Researcher: The target is Cas2 from Halomonas, a CRISPR-associated endonuclease, and the binder is a nanobody.

Target sequence: MAVTGVNWLVCYDIRDSRRLRRVHRCCRHWGMPLQRSVFACALKAEDLGVMIEELRSLMDEGEDDVRLYPIEDLANAIIQGTTRLPLMVESLIRMQQQGIVDDDREPEG

Starting nanobody: QVQLVESGGGLVQAEGSLRLSCLVSGDISDGGLDGWYRQAPGKQREFVARITWTGLIDYADSVRGRFTISKDNSKKTLYLQMGSLQPEDTAVYYCRLRSYNSYWGQGTQVTVSS

Folding the sequences together gives this model.
């Protein structure tokens, strides 16, 4: 059974407030807010392509930046400061370590 | 608290049609209805159809051309129009709301007899 844990960081810098709200809303549909303008996503390859296309339709490539960085997981993240990781991010990491995320699995990876 | 309720399942003869609905209740301001999945007895849950927040649509190859997904954002409802149904489409069908936590409905049984 395939397990898909957090494997992408999606980061953006959107110059227009209306586009920013739409990009942020899009990212909330795909992943979890990790910090301002940074989302943690658990994406299979086919999901990644759909998300990229959706983000491209919402941004202005001449003014905005959207960057997707592959990562292995968040298990070894170093968190400093007064704000803890959101409970949902902690729960997803725990589920990833246990293989539970696979309950959302799709027929093809 | 978010709840997803599927309806519209039932028993239908091969080549028949059904329309499934998924109604979302509760506070979902940061999530979006994602799609339909199904699980036949003894098999893994599989993807059927998806429509994203911006309207991008994707189908499993096994249903492409036979099923049509749609949504009504004002009613917070996701639909699956199933045509040309075959016995292999027999399964419990689930809708999903994708967010940082996935939400699933209870499922609705679709049974296709020959």

Where is the site?

Modeller: It spans the target's helical stretches R25 to W30 and D47 to L58, with nearby strands and loops and the acidic tail. All structures and outcomes here are computed, and none is checked by experiment. Nanobody numbering is sequential along the chain.

Researcher: The starting nanobody is our baseline. What does D30W+Y100W, in CDR1 and CDR3, do?

Modeller: Predicted binding is weaker. Neither the baseline nor this variant has a reliable placement on the target, so contacts cannot show why the tryptophans fare worse.

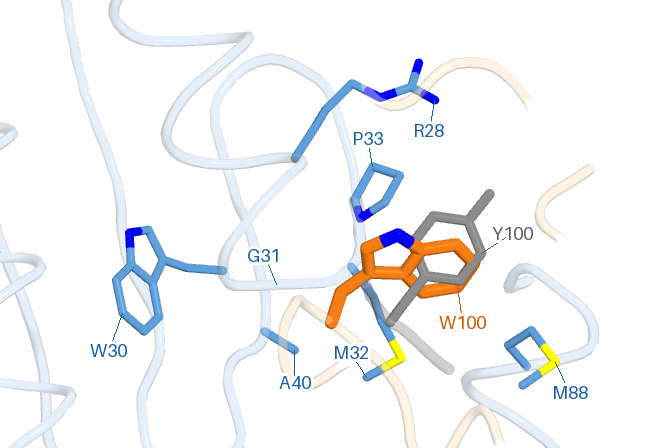
Y100W near target W30, G31 and M32, with the old side chain gray, the new one orange and target residues blue. The close-ups each come from a single predicted structure, whose polar contacts are dashed; the text follows the consensus of the predictions, so the two can differ.

Researcher: And R50E in CDR2?

Modeller: It underperforms in silico. The charge is reversed, but with the pose still uncertain, no particular repulsion can be blamed.

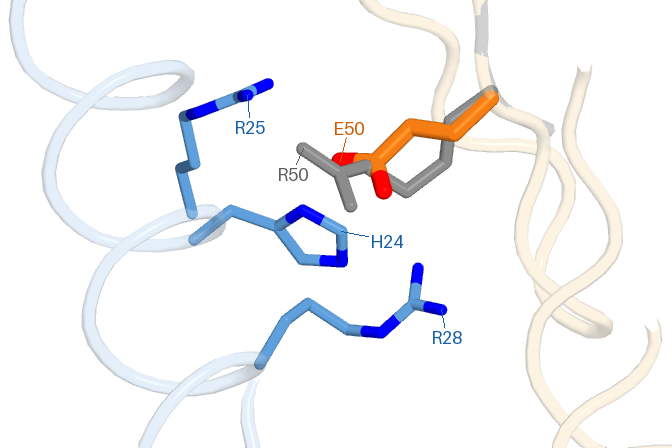
R50E near target H24, R25 and R28, with the old binder laid onto the new pose.

Researcher: What about G31T+Y100K, in CDR1 and CDR3?

Modeller: Predicted affinity falls. A flexible glycine and an aromatic ring go together, and there is no dependable interface to separate their effects.

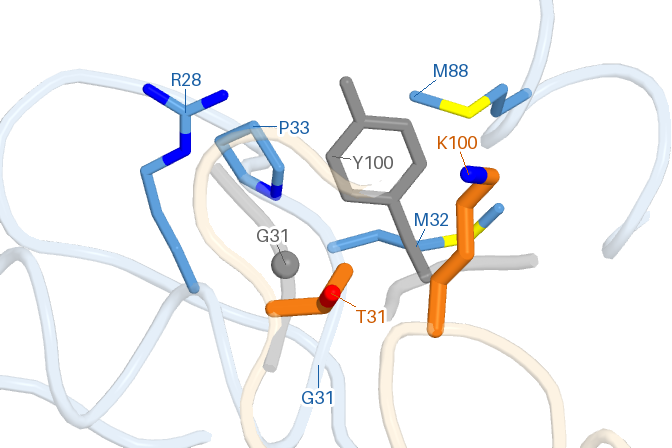
Y100K and G31T with target R28, M32 and M88.

Researcher: How does R50S+R96K, in CDR2 and CDR3, compare?

Modeller: It is a poorer predicted binder. Serine removes a positive charge while lysine keeps one, but the docking remains too doubtful to interpret.

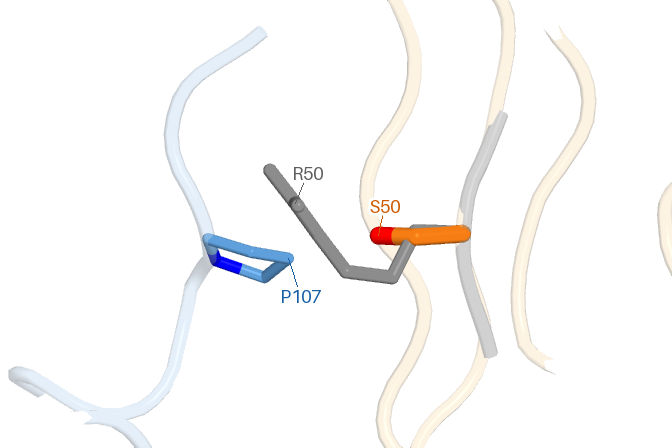
R50S near target P107, with the old binder laid onto the new pose.

Researcher: And L56T in CDR2?

Modeller: This is expected to be a weaker binder. Threonine is smaller and more polar than leucine, though no trustworthy contacts link that to the result.

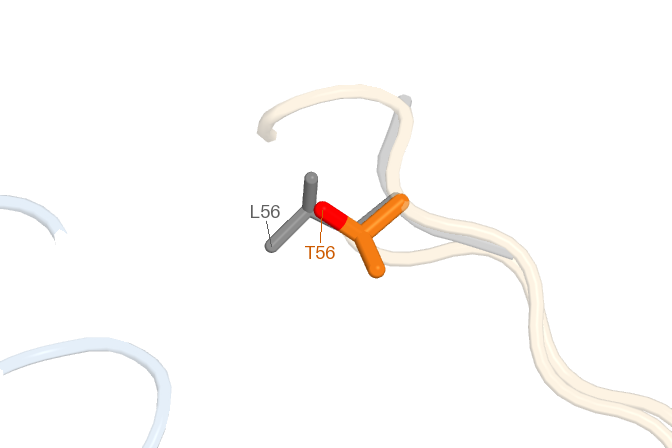
L56T, with the old binder laid onto the new pose and no target residue close enough to draw.

Researcher: What does R50V do?

Modeller: Predicted binding weakens, with the placement unresolved. Acidic, small polar and hydrophobic replacements for the binder's R50 have now all fallen short, although the serine came with another substitution.

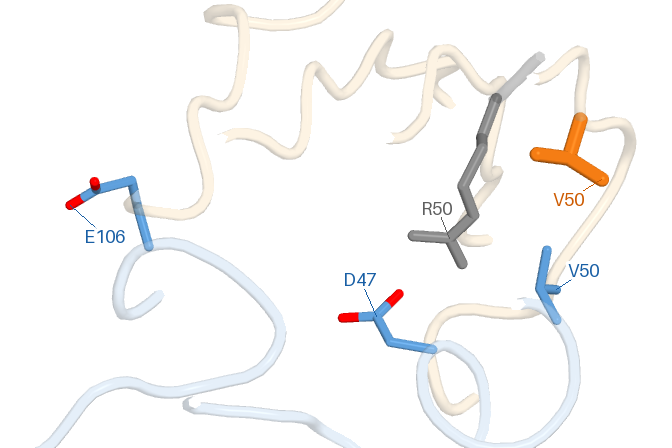
R50V with target D47, V50 and E106.

Researcher: How about D30Y+T52P, in CDR1 and CDR2?

Modeller: The pair underperforms in silico. Proline may constrain CDR2 awkwardly, but without a credible pose that is a guess. The starting nanobody remains the baseline.

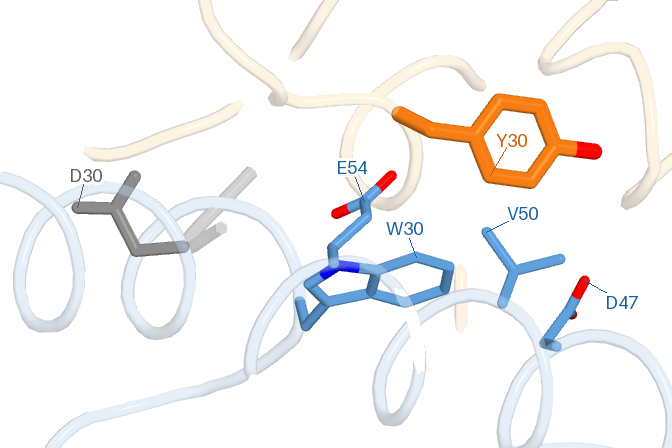
D30Y with target W30, D47, V50 and E54, the old binder laid onto the new pose.

Researcher: What happens with L33S in CDR1?

Modeller: Predicted affinity rises, and this becomes the baseline. The nanobody now takes a defined position, with its S33 resting against target W30. A smaller side chain plausibly lets CDR1 approach that bulky ring where leucine would crowd it.

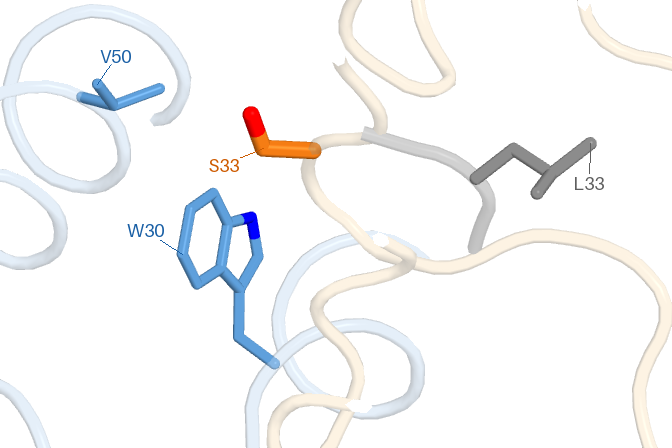
L33S with target W30 and V50, the old binder laid onto the new pose.

Researcher: And D58G+S102L, in CDR2 and CDR3?

Modeller: It is a much better predicted binder, so both substitutions carry forward. Binder S102 only grazed target D103 and E106, whereas leucine lies against D103 and D104. Binder R98 gains contact with target L43, and framework R45 leaves the like-charged target R105.

Binder position 58 has no persistent contact before or after. Closer packing and less repulsion could explain the gain, but neither substitution can claim it alone.

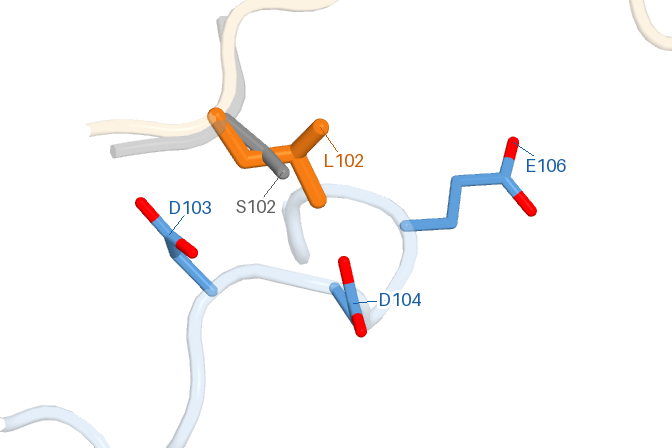
S102L beside target D103, D104 and E106.

Researcher: What does R98A in CDR3 do?

Modeller: Predicted affinity falls sharply. The arginine lay against target W30 and L43, hydrogen-bonded to the A42 backbone and formed a salt bridge with D47. Alanine merely brushes H29, W30 and D47.

Binder T54 and L56 also lose target E54 and E53, and new contacts from binder Y37 and R96 to target E46 do not compensate. Arginine seems to anchor the interface by combining a long stem for packing with a charged tip.

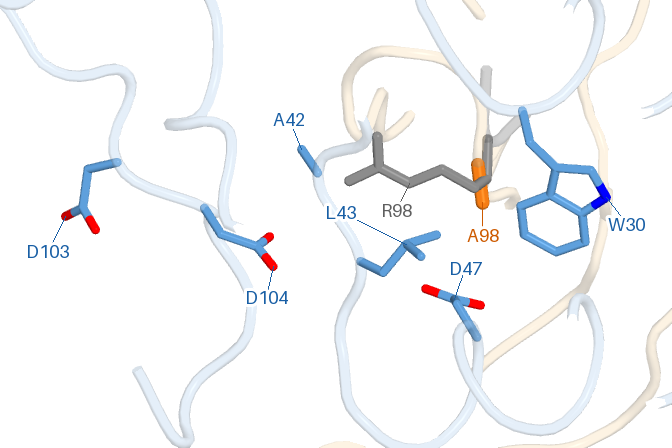
R98A with target W30, A42, L43 and D47.

Researcher: How does W53F+N101G, in CDR2 and CDR3, fare?

Modeller: It is expected to be a far weaker binder. Phenylalanine retains tryptophan's contacts with target R25, C26 and H29 and reaches L58, but bonds to E54 through the backbone instead of the side chain. Binder position 101 makes only glancing contacts either way.

The pose shifts, breaking the backbone hydrogen bond from binder G32 to target H29 and the salt bridge from binder R96 to target D47. Glycine may loosen CDR3, though the cause is not isolated.

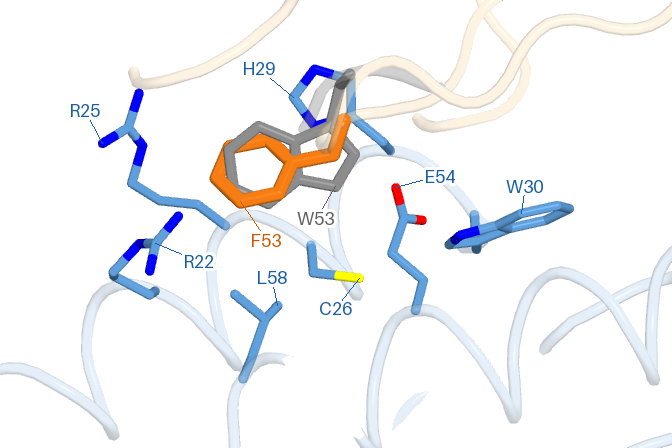
W53F with target R25, C26, H29, E54 and L58.

Researcher: What about R98H+Y100T, both in CDR3?

Modeller: Predicted binding is much weaker, and no reliable pose survives. Histidine is shorter than arginine and mostly neutral, a poor substitute in the bridge to target D47. Threonine removes the ring that lay on target G31, M32 and M88. Either loss could be responsible.

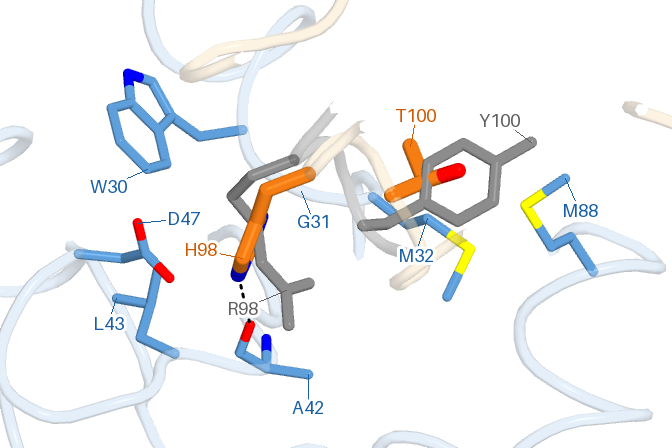
R98H and Y100T with target W30, M32, L43, D47 and M88.

Researcher: And W53M+Y100F?

Modeller: That outperforms the baseline in silico and replaces it. Methionine keeps the contacts with target R25, C26 and H29, with a backbone hydrogen bond to E54, so the indole is evidently dispensable. Phenylalanine keeps target G31 and M32, leaves M88, and adds V6, A40, C41 and L92. Binder L102 loses target D104.

Dropping the hydroxyl may let the ring settle into this largely nonpolar patch, but the two substitutions share the credit.

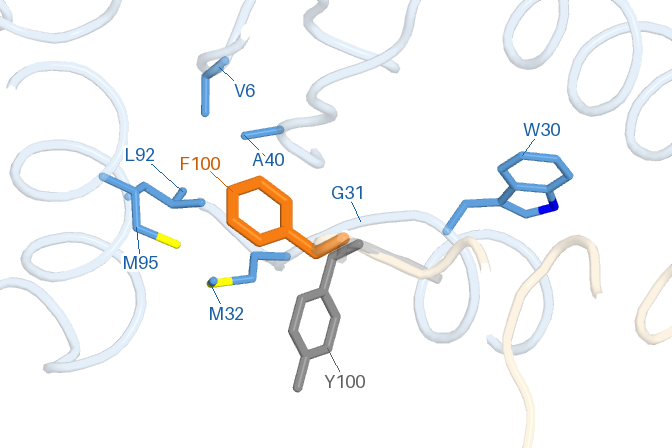
Y100F with target V6, G31, M32, A40 and L92.

Researcher: What comes of D30T+M53Y?

Modeller: Predicted binding is essentially unchanged, so the baseline stays. Binder D30 only skimmed target H29, while threonine makes a backbone hydrogen bond to it. Tyrosine holds target C26, H29 and the bond to E54, but loses R25. Binder W104 gains target P107, and F100 loses C41. These small trades appear to cancel.

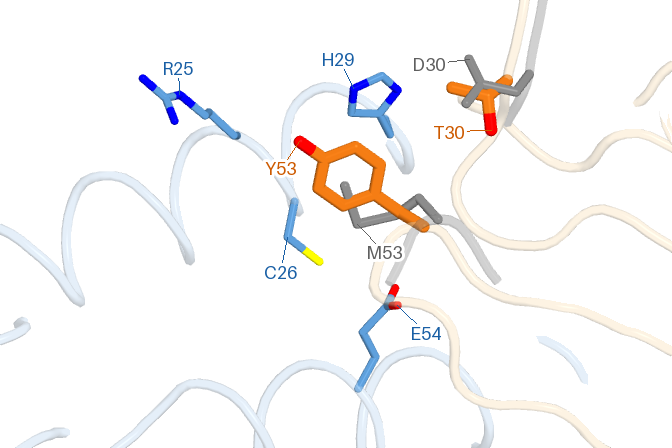
M53Y and D30T with target R25, C26, H29 and E54.

Researcher: How about T52R+M53T in CDR2?

Modeller: Predicted affinity drops steeply, and the placement becomes uncertain. Binder T52 hydrogen-bonded to target E54, while M53 covered R25, C26 and H29. Arginine might seem a good partner for glutamate, but it may be too long here, and threonine at 53 may be too short to cover the helix.

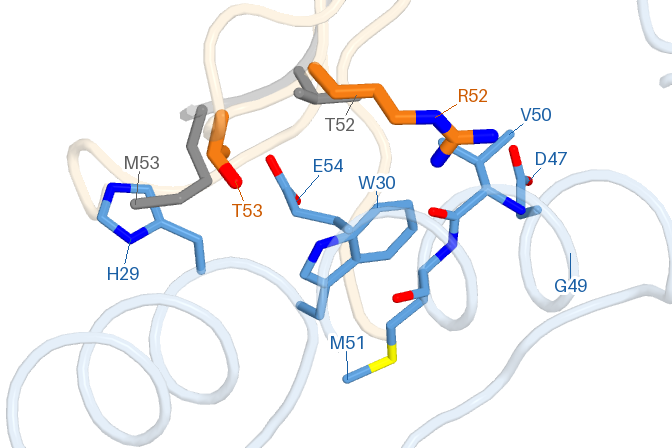
T52R and M53T with target H29, W30 and E54, the variant laid onto the earlier pose.

Researcher: And T54V+R98Y, in CDR2 and CDR3?

Modeller: It is a far poorer predicted binder, with no dependable docking. Binder T54 touched target L58 and bonded to E54 through both backbone and side chain. Valine has a similar shape but no hydroxyl. Tyrosine cannot replace R98's salt bridges to target D47 and, in this baseline, D102. The earlier alanine result suggests that losing R98 could suffice.

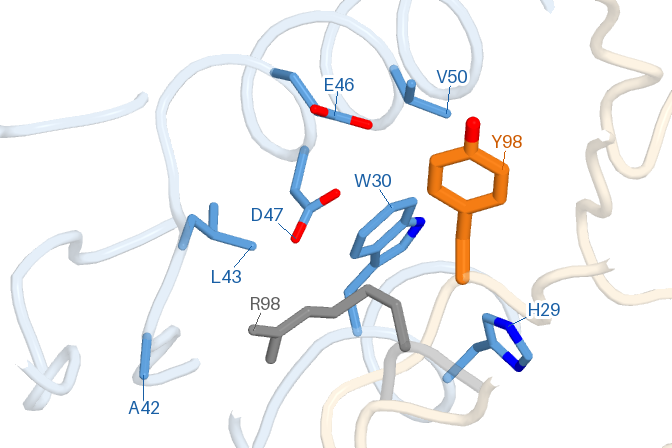
R98Y with target W30, A42, L43 and D47.

Researcher: What does F100Y+N101D in CDR3 do?

Modeller: It underperforms badly in silico. The pose shifts, and the ring leaves the nonpolar patch to graze only target R28. Binder G32, S33 and R96 lose target H29, W30 and D47 respectively, although M53 gains L58.

Binder position 101 has no lasting contact in either form. Since earlier baselines tolerated Y100, the hydroxyl alone is an unconvincing explanation. The added negative charge may disturb CDR3 or repel the acidic tail.

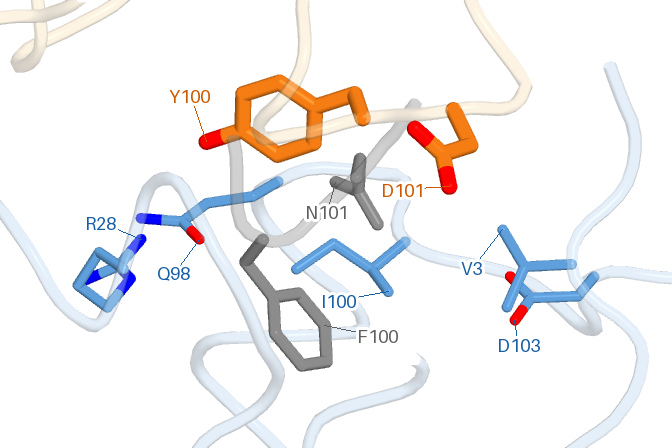
F100Y and N101D with target V3, R28 and D103, the old binder laid onto the new pose.

Researcher: What about G32T+R96Y, in CDR1 and CDR3?

Modeller: Predicted binding is far weaker, and the pose is no longer credible. Binder G32 made a backbone-to-backbone hydrogen bond with target H29, a close approach that threonine could obstruct. Tyrosine removes the charge with which R96 bridged target D47, D104 and E106. This step cannot apportion the loss.

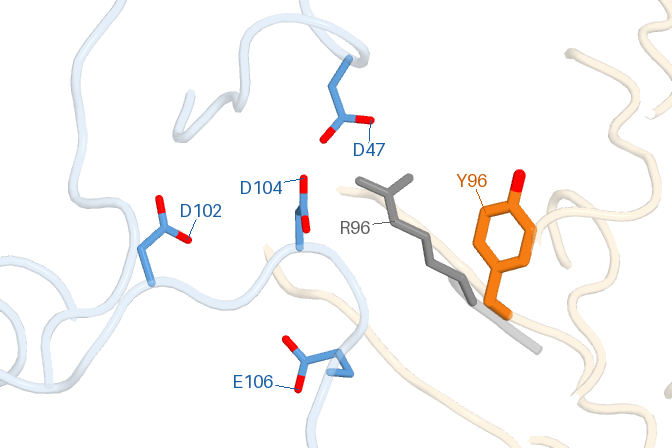
R96Y with target D47, D102, D104 and E106.

Researcher: And R96H by itself?

Modeller: Predicted affinity falls a long way, and the defined pose disappears. Here the loss traces to binder position 96 alone. Histidine probably lacks both the reach and the steady positive charge to engage target D47, D104 and E106.

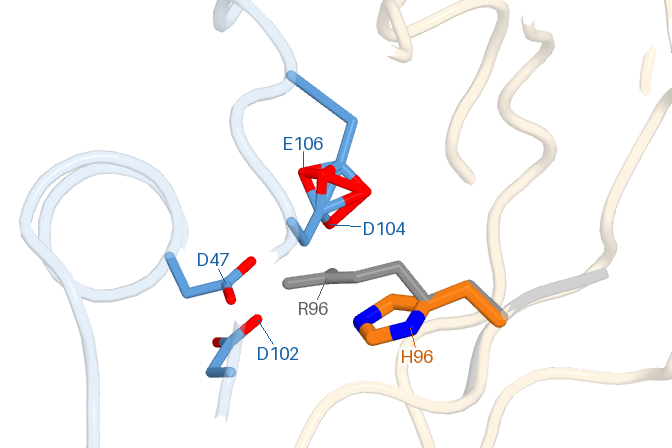
R96H with target D47, D102, D104 and E106, the variant laid onto the earlier pose.

Researcher: Which design comes out best overall?

Modeller: The one carrying L33S+W53M+D58G+Y100F+S102L. It is expected to be a much stronger binder than the start, and its interface is modelled with confidence.

Final sequence: QVQLVESGGGLVQAEGSLRLSCLVSGDISDGGSDGWYRQAPGKQREFVARITMTGLIGYADSVRGRFTISKDNSKKTLYLQMGSLQPEDTAVYYCRLRSFNLYWGQGTQVTVSS

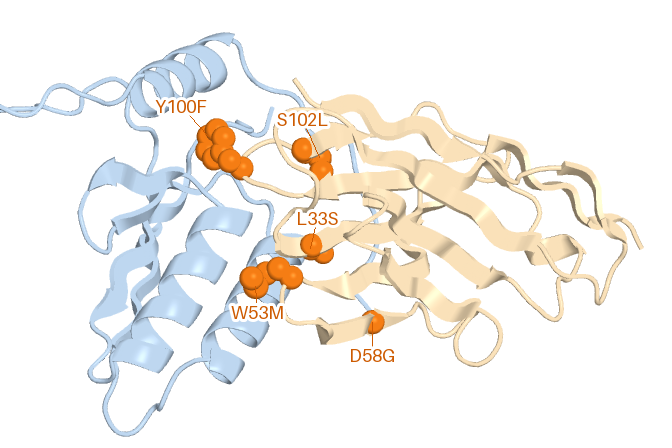
The whole final complex, target pale blue and binder pale orange, with side chains that differ from the start as orange spheres.

Researcher: So what does this target want from a binder?

Modeller: The predictions favor arginines at binder positions 96 and 98, facing target D47 and the acidic tail, with R98 also lying against W30 and L43. That evidence is the firmest, because single substitutions at each are very costly. They also favor a small residue at binder 33, beside target W30.

From combined substitutions, and so less certainly, they favor phenylalanine at 100 for the patch around target M32, A40 and L92, and leucine at 102 together with glycine at 58. Position 53 suits a sizeable side chain, such as methionine or tyrosine, over target C26 and H29. Threonines at 52 and 54 supply hydrogen bonds to target E54, and glycine at 32 lets the backbone meet H29.

Above all, the predictions argue against replacing either CDR3 arginine with a short or uncharged residue. More tentatively, they disfavor bulk at 32 or 52, a short side chain at 53, and glycine or aspartate at 101.